The target is a PepSY domain-containing protein from Methylobacteriaceae.

Target sequence: MRLTTTLLALTLIAGSSLAARADEKLPPDQQAKVEAMLKQEGFTKWKEIELDDGMIEVDDAIDASGKQFDLKLDPKTLAIVKRKAE

Starting minibinder: MRVEKYEDRAILIKEEGDRRISLEVRKGDGKVRLFADYPDSDGGMNSMRSPPMDKTLEDIKEVFYKYLGRSDFYEEFFEKAEELYEEYKNQ

Here is the predicted structure of the unmutated complex.
Amino acid sequence: MRLTTTLLALTLIAGSSLAARADEKLPPDQQAKVEAMLKQEGFTKWKEIELDDGMIEVDDAIDASGKQFDLKLDPKTLAIVKRKAE
Amino acid sequence: MRVEKYEDRAILIKEEGDRRISLEVRKGDGKVRLFADYPDSDGGMNSMRSPPMDKTLEDIKEVFYKYLGRSDFYEEFFEKAEELYEEYKNQ
């Protein structure tokens, strides 16, 4: 007798929860650390900082000379692992 | 591969073709800074830079291998880099 199988628990996740976590804002403490690092590296402004596919991504970072870059950072060390000029 | 020594720091530098990697190790506070320039697979030049933060050389090395892969070029560099780091961080 398998009535306990009806625990049913088909705990299907309602569609209201986020299914993908590819693009996500950083926690405030991590956000502040990234912003401090960007200023130390000479960037004066940027469009968005988010966690995407396990990497911190910084869109449209502008350096002091006005050059624009897209950056990928390692979330553990904040090392710039990719720095692509526009 | 060469070492440039100064009163307050030493810099290890290795170059081969379009690849350059360097580590600065400062006396007194033990800060390290690592730079690498290398060709990107999509035809451009890319760079890696460690931030000026309190990280161990081992943490930075782990990150660089994760993204650059292991090769004799980088392994020879980091072997010497570990020696330099240990020499200077406890000054």

All structures and outcomes here are computational predictions; none has been measured in an experiment.

Variant 1 changes the binder from N to E at position 46 and M to W at position 48, both in strand 5, and P to N at position 52 in the following loop. The starting design has no reliable placement on the target, so the old residues have no assignable contacts. Entry for these mutations: relative to the start, predicted binding deteriorates. The variant cannot be placed either, leaving no contacts to explain the decline. The start remains the working design.

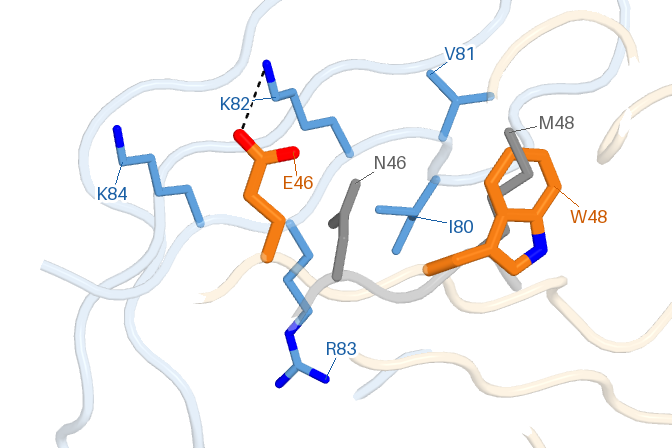
N to E at position 46 and M to W at position 48, with old side chains gray, new ones orange and target residues I80 to K84 blue. Each close-up shows one of several predicted models, with close polar atoms joined by dashes; only those that persist from model to model count as bonds in the text.

Variant 2 makes M to V at position 45 and N to I at position 46 in strand 5, M to N at loop position 53, and E to Y at position 62 in helix 1. The old contacts are again undefined. The binder bearing these mutations is predicted to engage the target more tightly than the working design does, and replaces it. V45 rests against target R83, I46 grazes target I80 and V81, and Y62 lies against target K76 and T77; N53 has no consistent partner. Valine and isoleucine favor extended backbone and may help strand 5 align with the target's strand, although no mutation is tested alone.

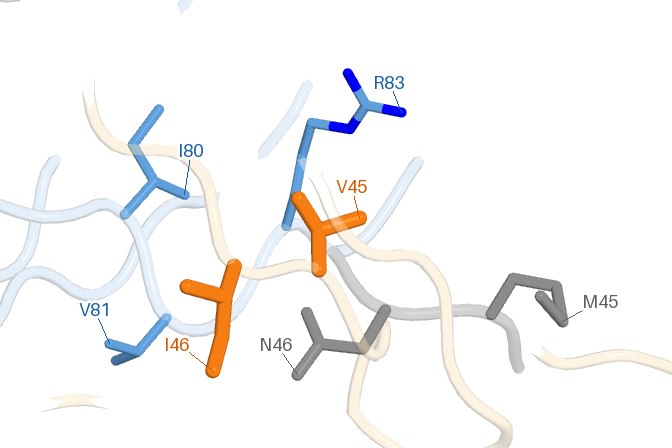
N to I at position 46 and M to V at position 45 near target I80, V81 and R83, with the old binder overlaid on the new pose.

Variant 3 makes P to E at position 39 in strand 4, S to A at position 47 in strand 5, and P to V at position 52. Neither proline holds a target contact. S47 hydrogen bonds to target E41 and meets target I80 through packing and a backbone hydrogen bond. Bearing these substitutions, the binder is predicted to bind much more strongly, and becomes the working design.

A47 keeps the I80 interactions, V52 meets K33, A36 and M37 on the target's helix, and E39 has no steady partner. Binder V45, S50 and P51 gain target K82, M37 and Q40, respectively, while binder Y38 and D40 release target V81 and K82. Added nonpolar contact with the helix plausibly contributes, as might the backbone freedom gained by removing prolines.

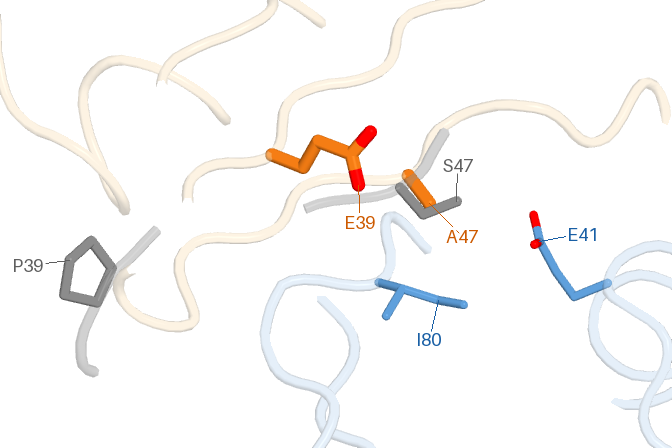
S to A at position 47 and P to E at position 39, with target E41 and I80.

Variant 4 makes I to L at position 46 and, in helix 1, V to M at position 63 and Y to K at position 67. I46 grazes target I80, and V63 sits against target T77 and A79. Y67 covers target M55, D74 and V81, hydrogen bonding to D74. Entry for this set: predicted binding deteriorates sharply, and the working design stays. No reliable pose remains. Lysine could in principle pair with D74, but probably replaces the aromatic ring's packing poorly.

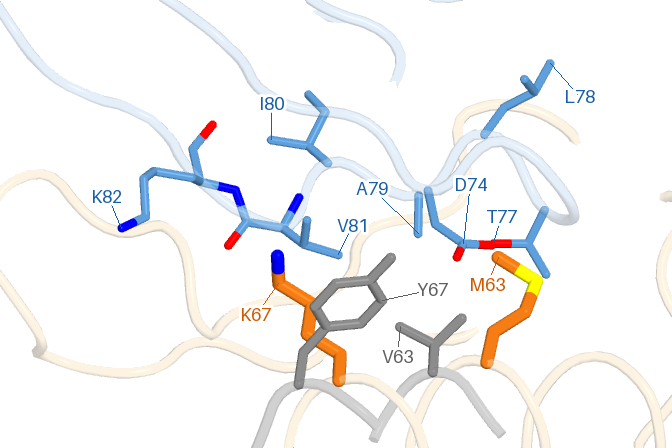
Y to K at position 67 and V to M at position 63, overlaid on the earlier pose near target D74, T77, A79 and V81.

Variant 5 makes A to G at position 47, M to R at position 48, and R to D at loop position 49. A47 pairs with target I80, M48 contacts target T77 and A79, and R49 forms a salt bridge with target E41 while lying near the like-charged R83. The binder bearing these mutations engages far less tightly in the model and is dropped. G47 only brushes target A79, R48 brushes E41 and R83, and D49 has no partner. Flexible glycine may loosen the strand pairing, while the other mutations remove nonpolar packing and a complementary charge.

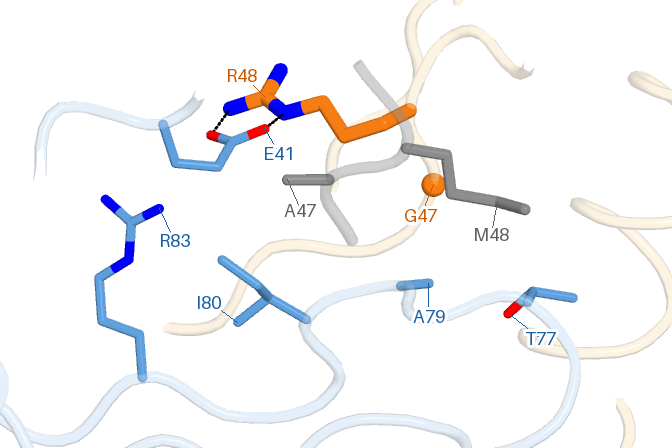
A to G at position 47 and M to R at position 48, with target E41, T77, A79, I80 and R83.

Variant 6 makes I to S at position 46, V to E at position 52, N to P at position 53, and Y to E at position 62. On the target, I46 grazes I80, V52 meets the helix, N53 now hydrogen bonds to the T77 backbone, and Y62 leans on K76. Bearing these substitutions, the binder is expected to bind far less strongly and is set aside. Its placement becomes uncertain. Replacing hydrophobic surface with polar groups may be responsible, and proline cannot donate a hydrogen bond.

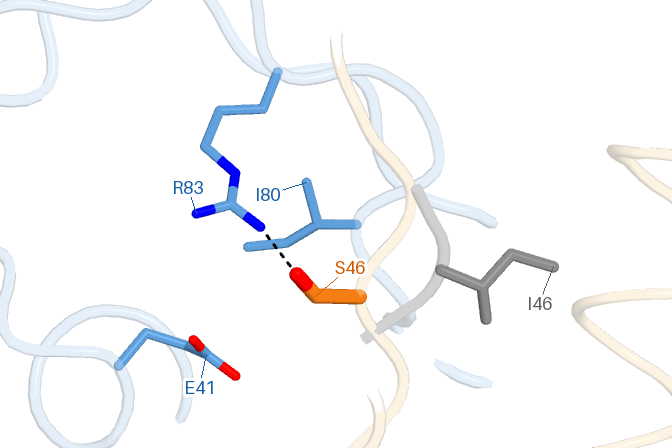
I to S at position 46, with target E41, I80 and R83.

Variant 7 makes R to N at position 49, V to K at position 63, and Y to I at position 67. The old residues supply the bridge to target E41, the packing against target T77 and A79, and the ring beside target D74. Entry for these mutations: computed binding falls steeply, so the working design is kept. The model finds no dependable arrangement. Likely costs include a lost charge pair, a lost hydroxyl and a charge introduced into a snug packing site.

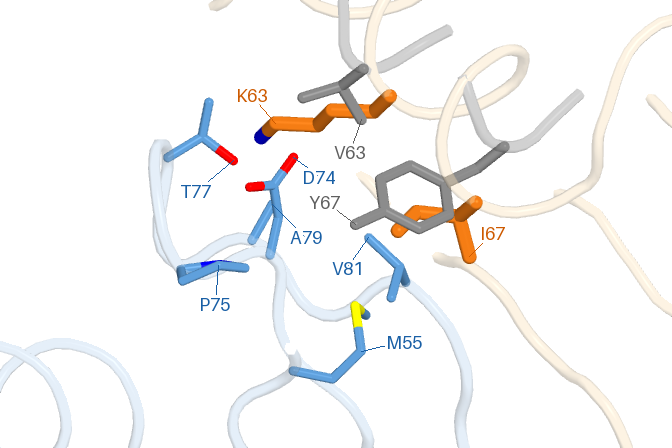
Y to I at position 67 and V to K at position 63, with target M55, D74, T77, A79 and V81.

Variant 8 alters helix 1 with D to E at position 59, Y to E at position 62, and Y to V at position 67. D59 bridges to target K76 and touches T77, Y62 also contacts K76, and Y67 covers target M55, D74 and V81. The binder bearing this set is predicted to engage far less tightly and is not retained. It has no credible pose. Additional negative charge near K76 apparently cannot make up for removing both rings.

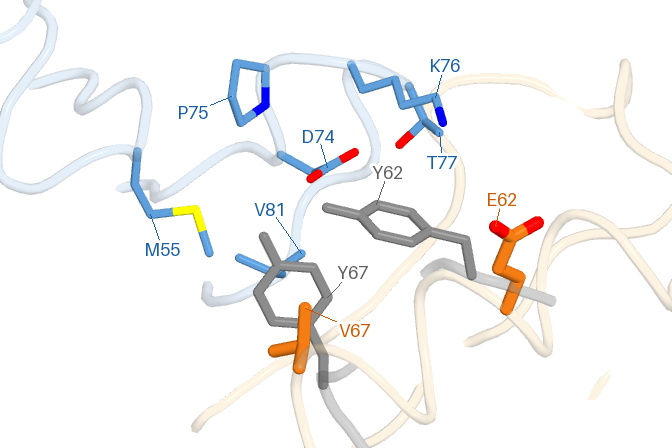
Y to V at position 67 and Y to E at position 62, with target M55, D74, K76 and V81.

Variant 9 makes V to M at position 45, R to N at position 49, P to D at loop position 51, and Y to E at position 67. On the target, V45 contacts K82 and R83, R49 pairs with E41, P51 rests on Q40, and Y67 bonds to D74. Bearing these substitutions, the binder binds far more weakly in the prediction and is discarded. Its contacts cannot be assigned. The new carboxylates might be repelled by target E41 and D74, compounding the lost packing.

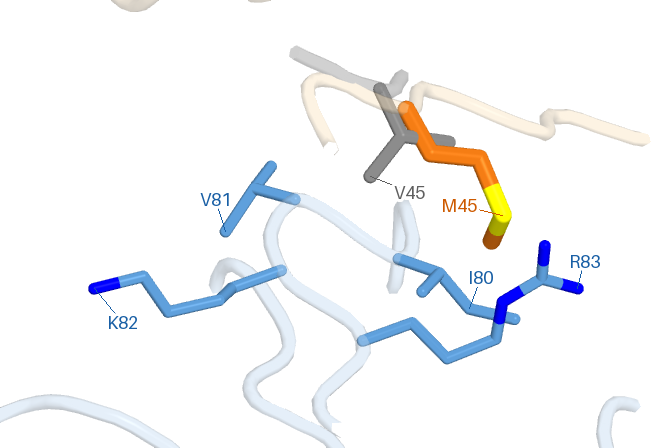
V to M at position 45, with target I80 to R83.

Variant 10 makes E to K at position 7, V to M at position 45, A to S at position 47, and K to Y at position 55. Of the binder's loop residues, E7 has no target partner and K55 skims target T77. V45 and A47 lie along the target's strand. Entry for this combination: predicted binding deteriorates, and the working design stands.

K7 stays free. On the target, M45 contacts I80 and R83, and Y55 lies against T77 and bonds to its backbone. S47 bonds to target E41 and keeps the backbone pairing with I80 but loses the packing there. Binder Y38 and D40 regain their earlier contacts as S50 and P51 leave the target's helix. This partial reversal of variant 3 suggests that serine favors a poorer seating, though its effect is not isolated.

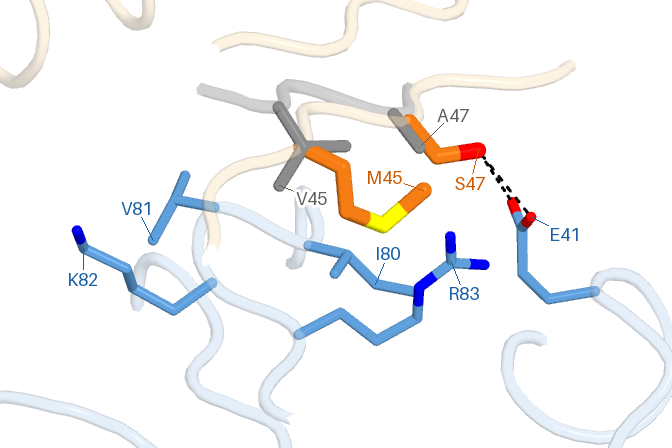
V to M at position 45 and A to S at position 47, with target E41 and I80 to R83.

Variant 11 makes M to F at position 48, V to R at position 52, and V to M at position 63. M48 and V63 share target T77 and A79, while V52 meets target K33, A36 and M37. The binder bearing these mutations is modelled to engage far less tightly and is dropped. The pose shifts: F48 reaches target V81, R52 bridges to target E41, and M63 keeps the old partners. The backbone bond with target I80 passes from binder A47 to R49, suggesting that the bulkier residues push the strand out of register.

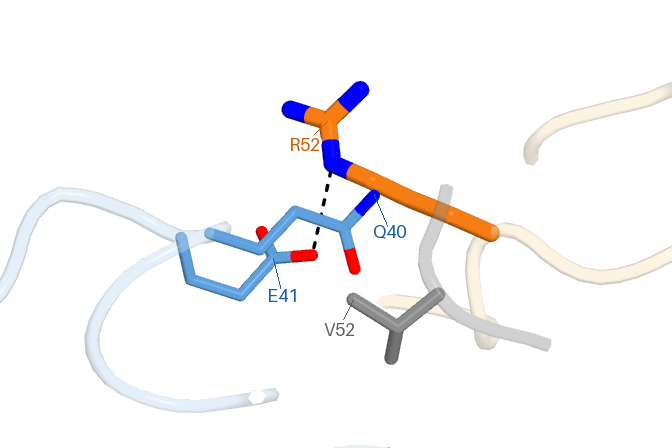
V to R at position 52 near target Q40 and E41, with the old binder overlaid on the new pose.

Variant 12 makes A to V at position 47, N to P at position 53, and Y to E at position 62. The old residues contact target I80, T77 and K76, respectively. Bearing these substitutions, the binder is predicted to bind much less strongly and is not carried forward. E62 forms a salt bridge with K76, but the binder moves, leaving V47 only skimming I80 and P53 unpartnered. A branched side chain at position 47 may fit poorly where the strands meet.

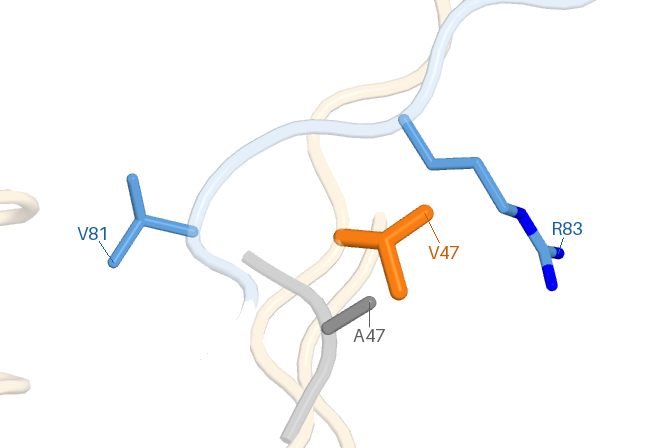
A to V at position 47 near target V81 and R83, with the old binder overlaid on the new pose.

Variant 13 makes I to K at position 46, A to V at position 47, M to F at position 48, and V to E at position 52. The old strand residues line target T77, A79 and I80, and V52 meets the target's helix. Entry for this set: computed binding deteriorates greatly, leaving the working design unchanged. In a shifted pose, F48 rests on target V81, while K46, V47 and E52 make only glancing contacts. As in variants 11 and 12, added bulk in mid-strand may displace the binder.

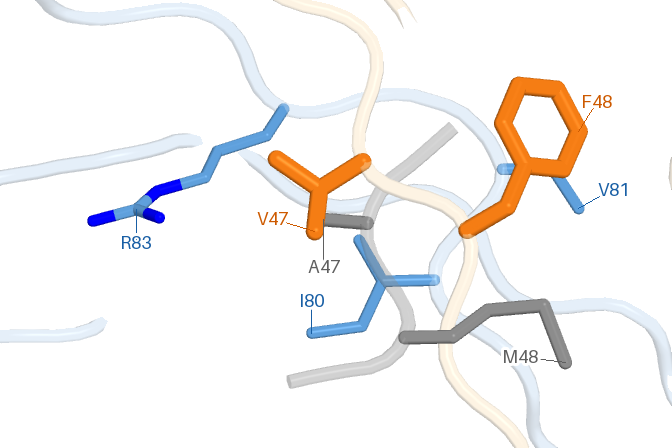
A to V at position 47 and M to F at position 48 near target I80, V81 and R83, with the old binder overlaid on the new pose.

Variant 14 makes R to L at position 49, N to S at position 53, K to N at position 55, and Y to M at position 67. R49 pairs with target E41, N53 and K55 adjoin target T77, and Y67 bonds to target D74. The binder bearing these mutations is expected to engage far less tightly and is set aside. No trustworthy pose emerges. Hydrophobic character alone may be insufficient at positions 49 and 67, where the old residues also make polar interactions.

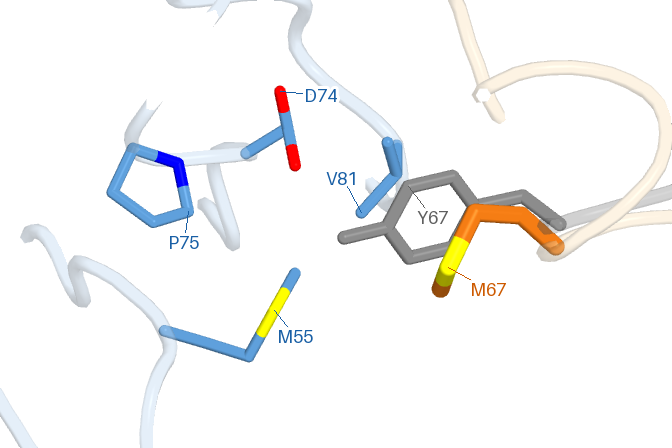
Y to M at position 67, with target M55, D74, P75 and V81.

Variant 15 makes Y to E at position 6 in strand 1, K to Y at position 55, and Y to F at position 74 in helix 2. Binder Y6 and Y74 have no lasting target contacts, and K55 skims target T77. Bearing these substitutions, the binder is predicted to bind more strongly and becomes the working design.

Y55 lies against T77 and hydrogen bonds to its backbone, while E6 and F74 remain unengaged. Binder E39 gains a salt bridge to target R83, and Y62 gains T77; M48 releases T77, and V52 releases target A36. Y55 is a plausible contributor, but it makes the same contacts in variant 10. The accompanying mutations may mask a benefit there or supply one here.

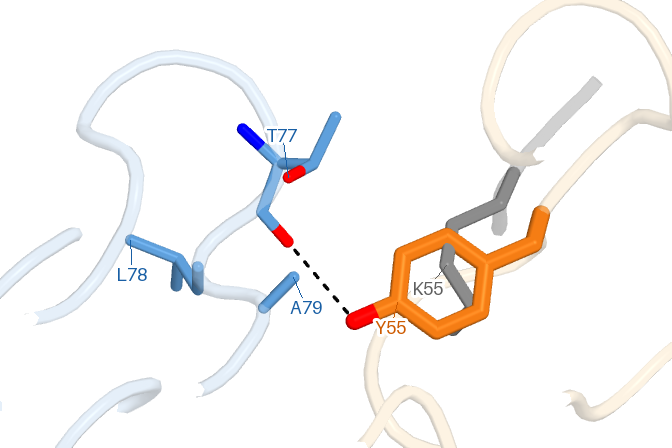
K to Y at position 55, with target T77, L78 and A79.

Variant 16 makes V to Y at position 45, I to L at position 46, A to H at position 47, and N to L at position 53. The old strand residues contact target R83, V81 and I80, respectively, and N53 brushes target K33, T77 and L78. Entry for these mutations: relative to the working design, predicted binding deteriorates, so they are dropped. On the target, Y45 spans I80, K82 and R83, L46 keeps V81, and L53 meets L78. H47 retains the I80 pairing and bonds to target E41, while binder R49 loses its bridge to E41. Competition for that carboxylate may outweigh the added packing.

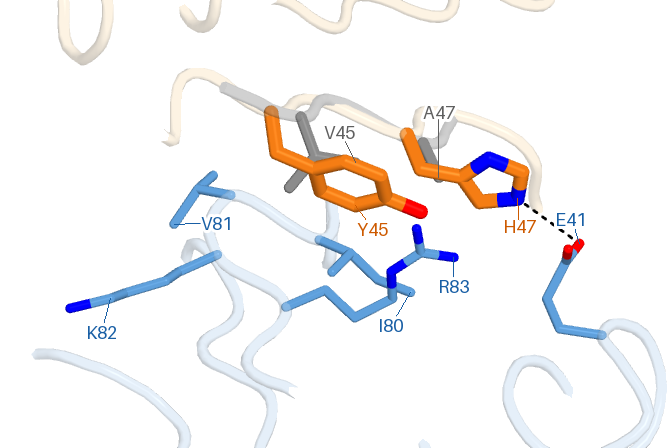
V to Y at position 45 and A to H at position 47, with target E41 and I80 to R83.

The best design overall is variant 15, which also carries the mutations of variants 2 and 3. Its interface is confidently modelled, and its predicted binding is far stronger than the start's.

Final sequence: MRVEKEEDRAILIKEEGDRRISLEVRKGDGKVRLFADYEDSDGGVIAMRSPVNDYTLEDIKYVFYKYLGRSDFFEEFFEKAEELYEEYKNQ

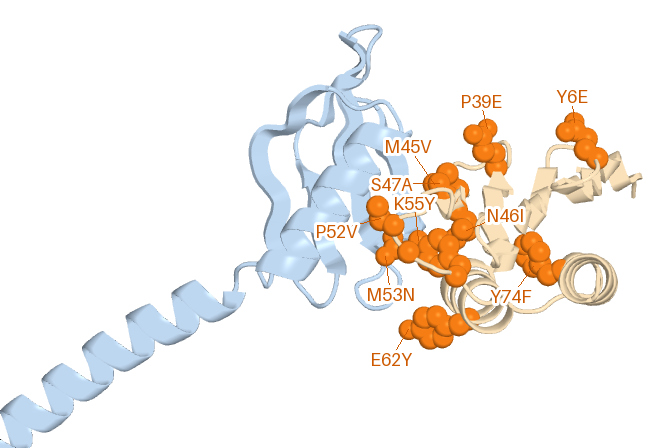
The final complex, with the target pale blue, the binder pale orange and side chains that differ from the start as orange spheres.

The predictions favor a binder strand paired with the target's backbone at I80, flanked by packing on both sides. Because mutations always come in groups, preferences at single positions are inferences. In the strand, they favor small alanine at 47, branched hydrophobic residues at 45 and 46 against target R83 and V81, and flexible methionine at 48 against target A79. In the loop, binder S50 and P51 meet target M37 and Q40, and Y55 meets target T77. Valine at 52 fares better than charged residues, although it is not a main contact in the final model.

On helix 1, the predictions favor tyrosine at 62 over target K76 and T77, compact valine at 63 over T77 and A79, and tyrosine at 67 over target M55, D74 and V81. Every variant that replaces Y67 loses its reliable pose. Binder E39, R49 and K66 provide charges complementary to target R83, E41 and D74. The changes to avoid are added bulk at 47 or 48, glycine at 47, charge at 52, and giving up the interface tyrosines or R49, even in exchange for a new contact elsewhere.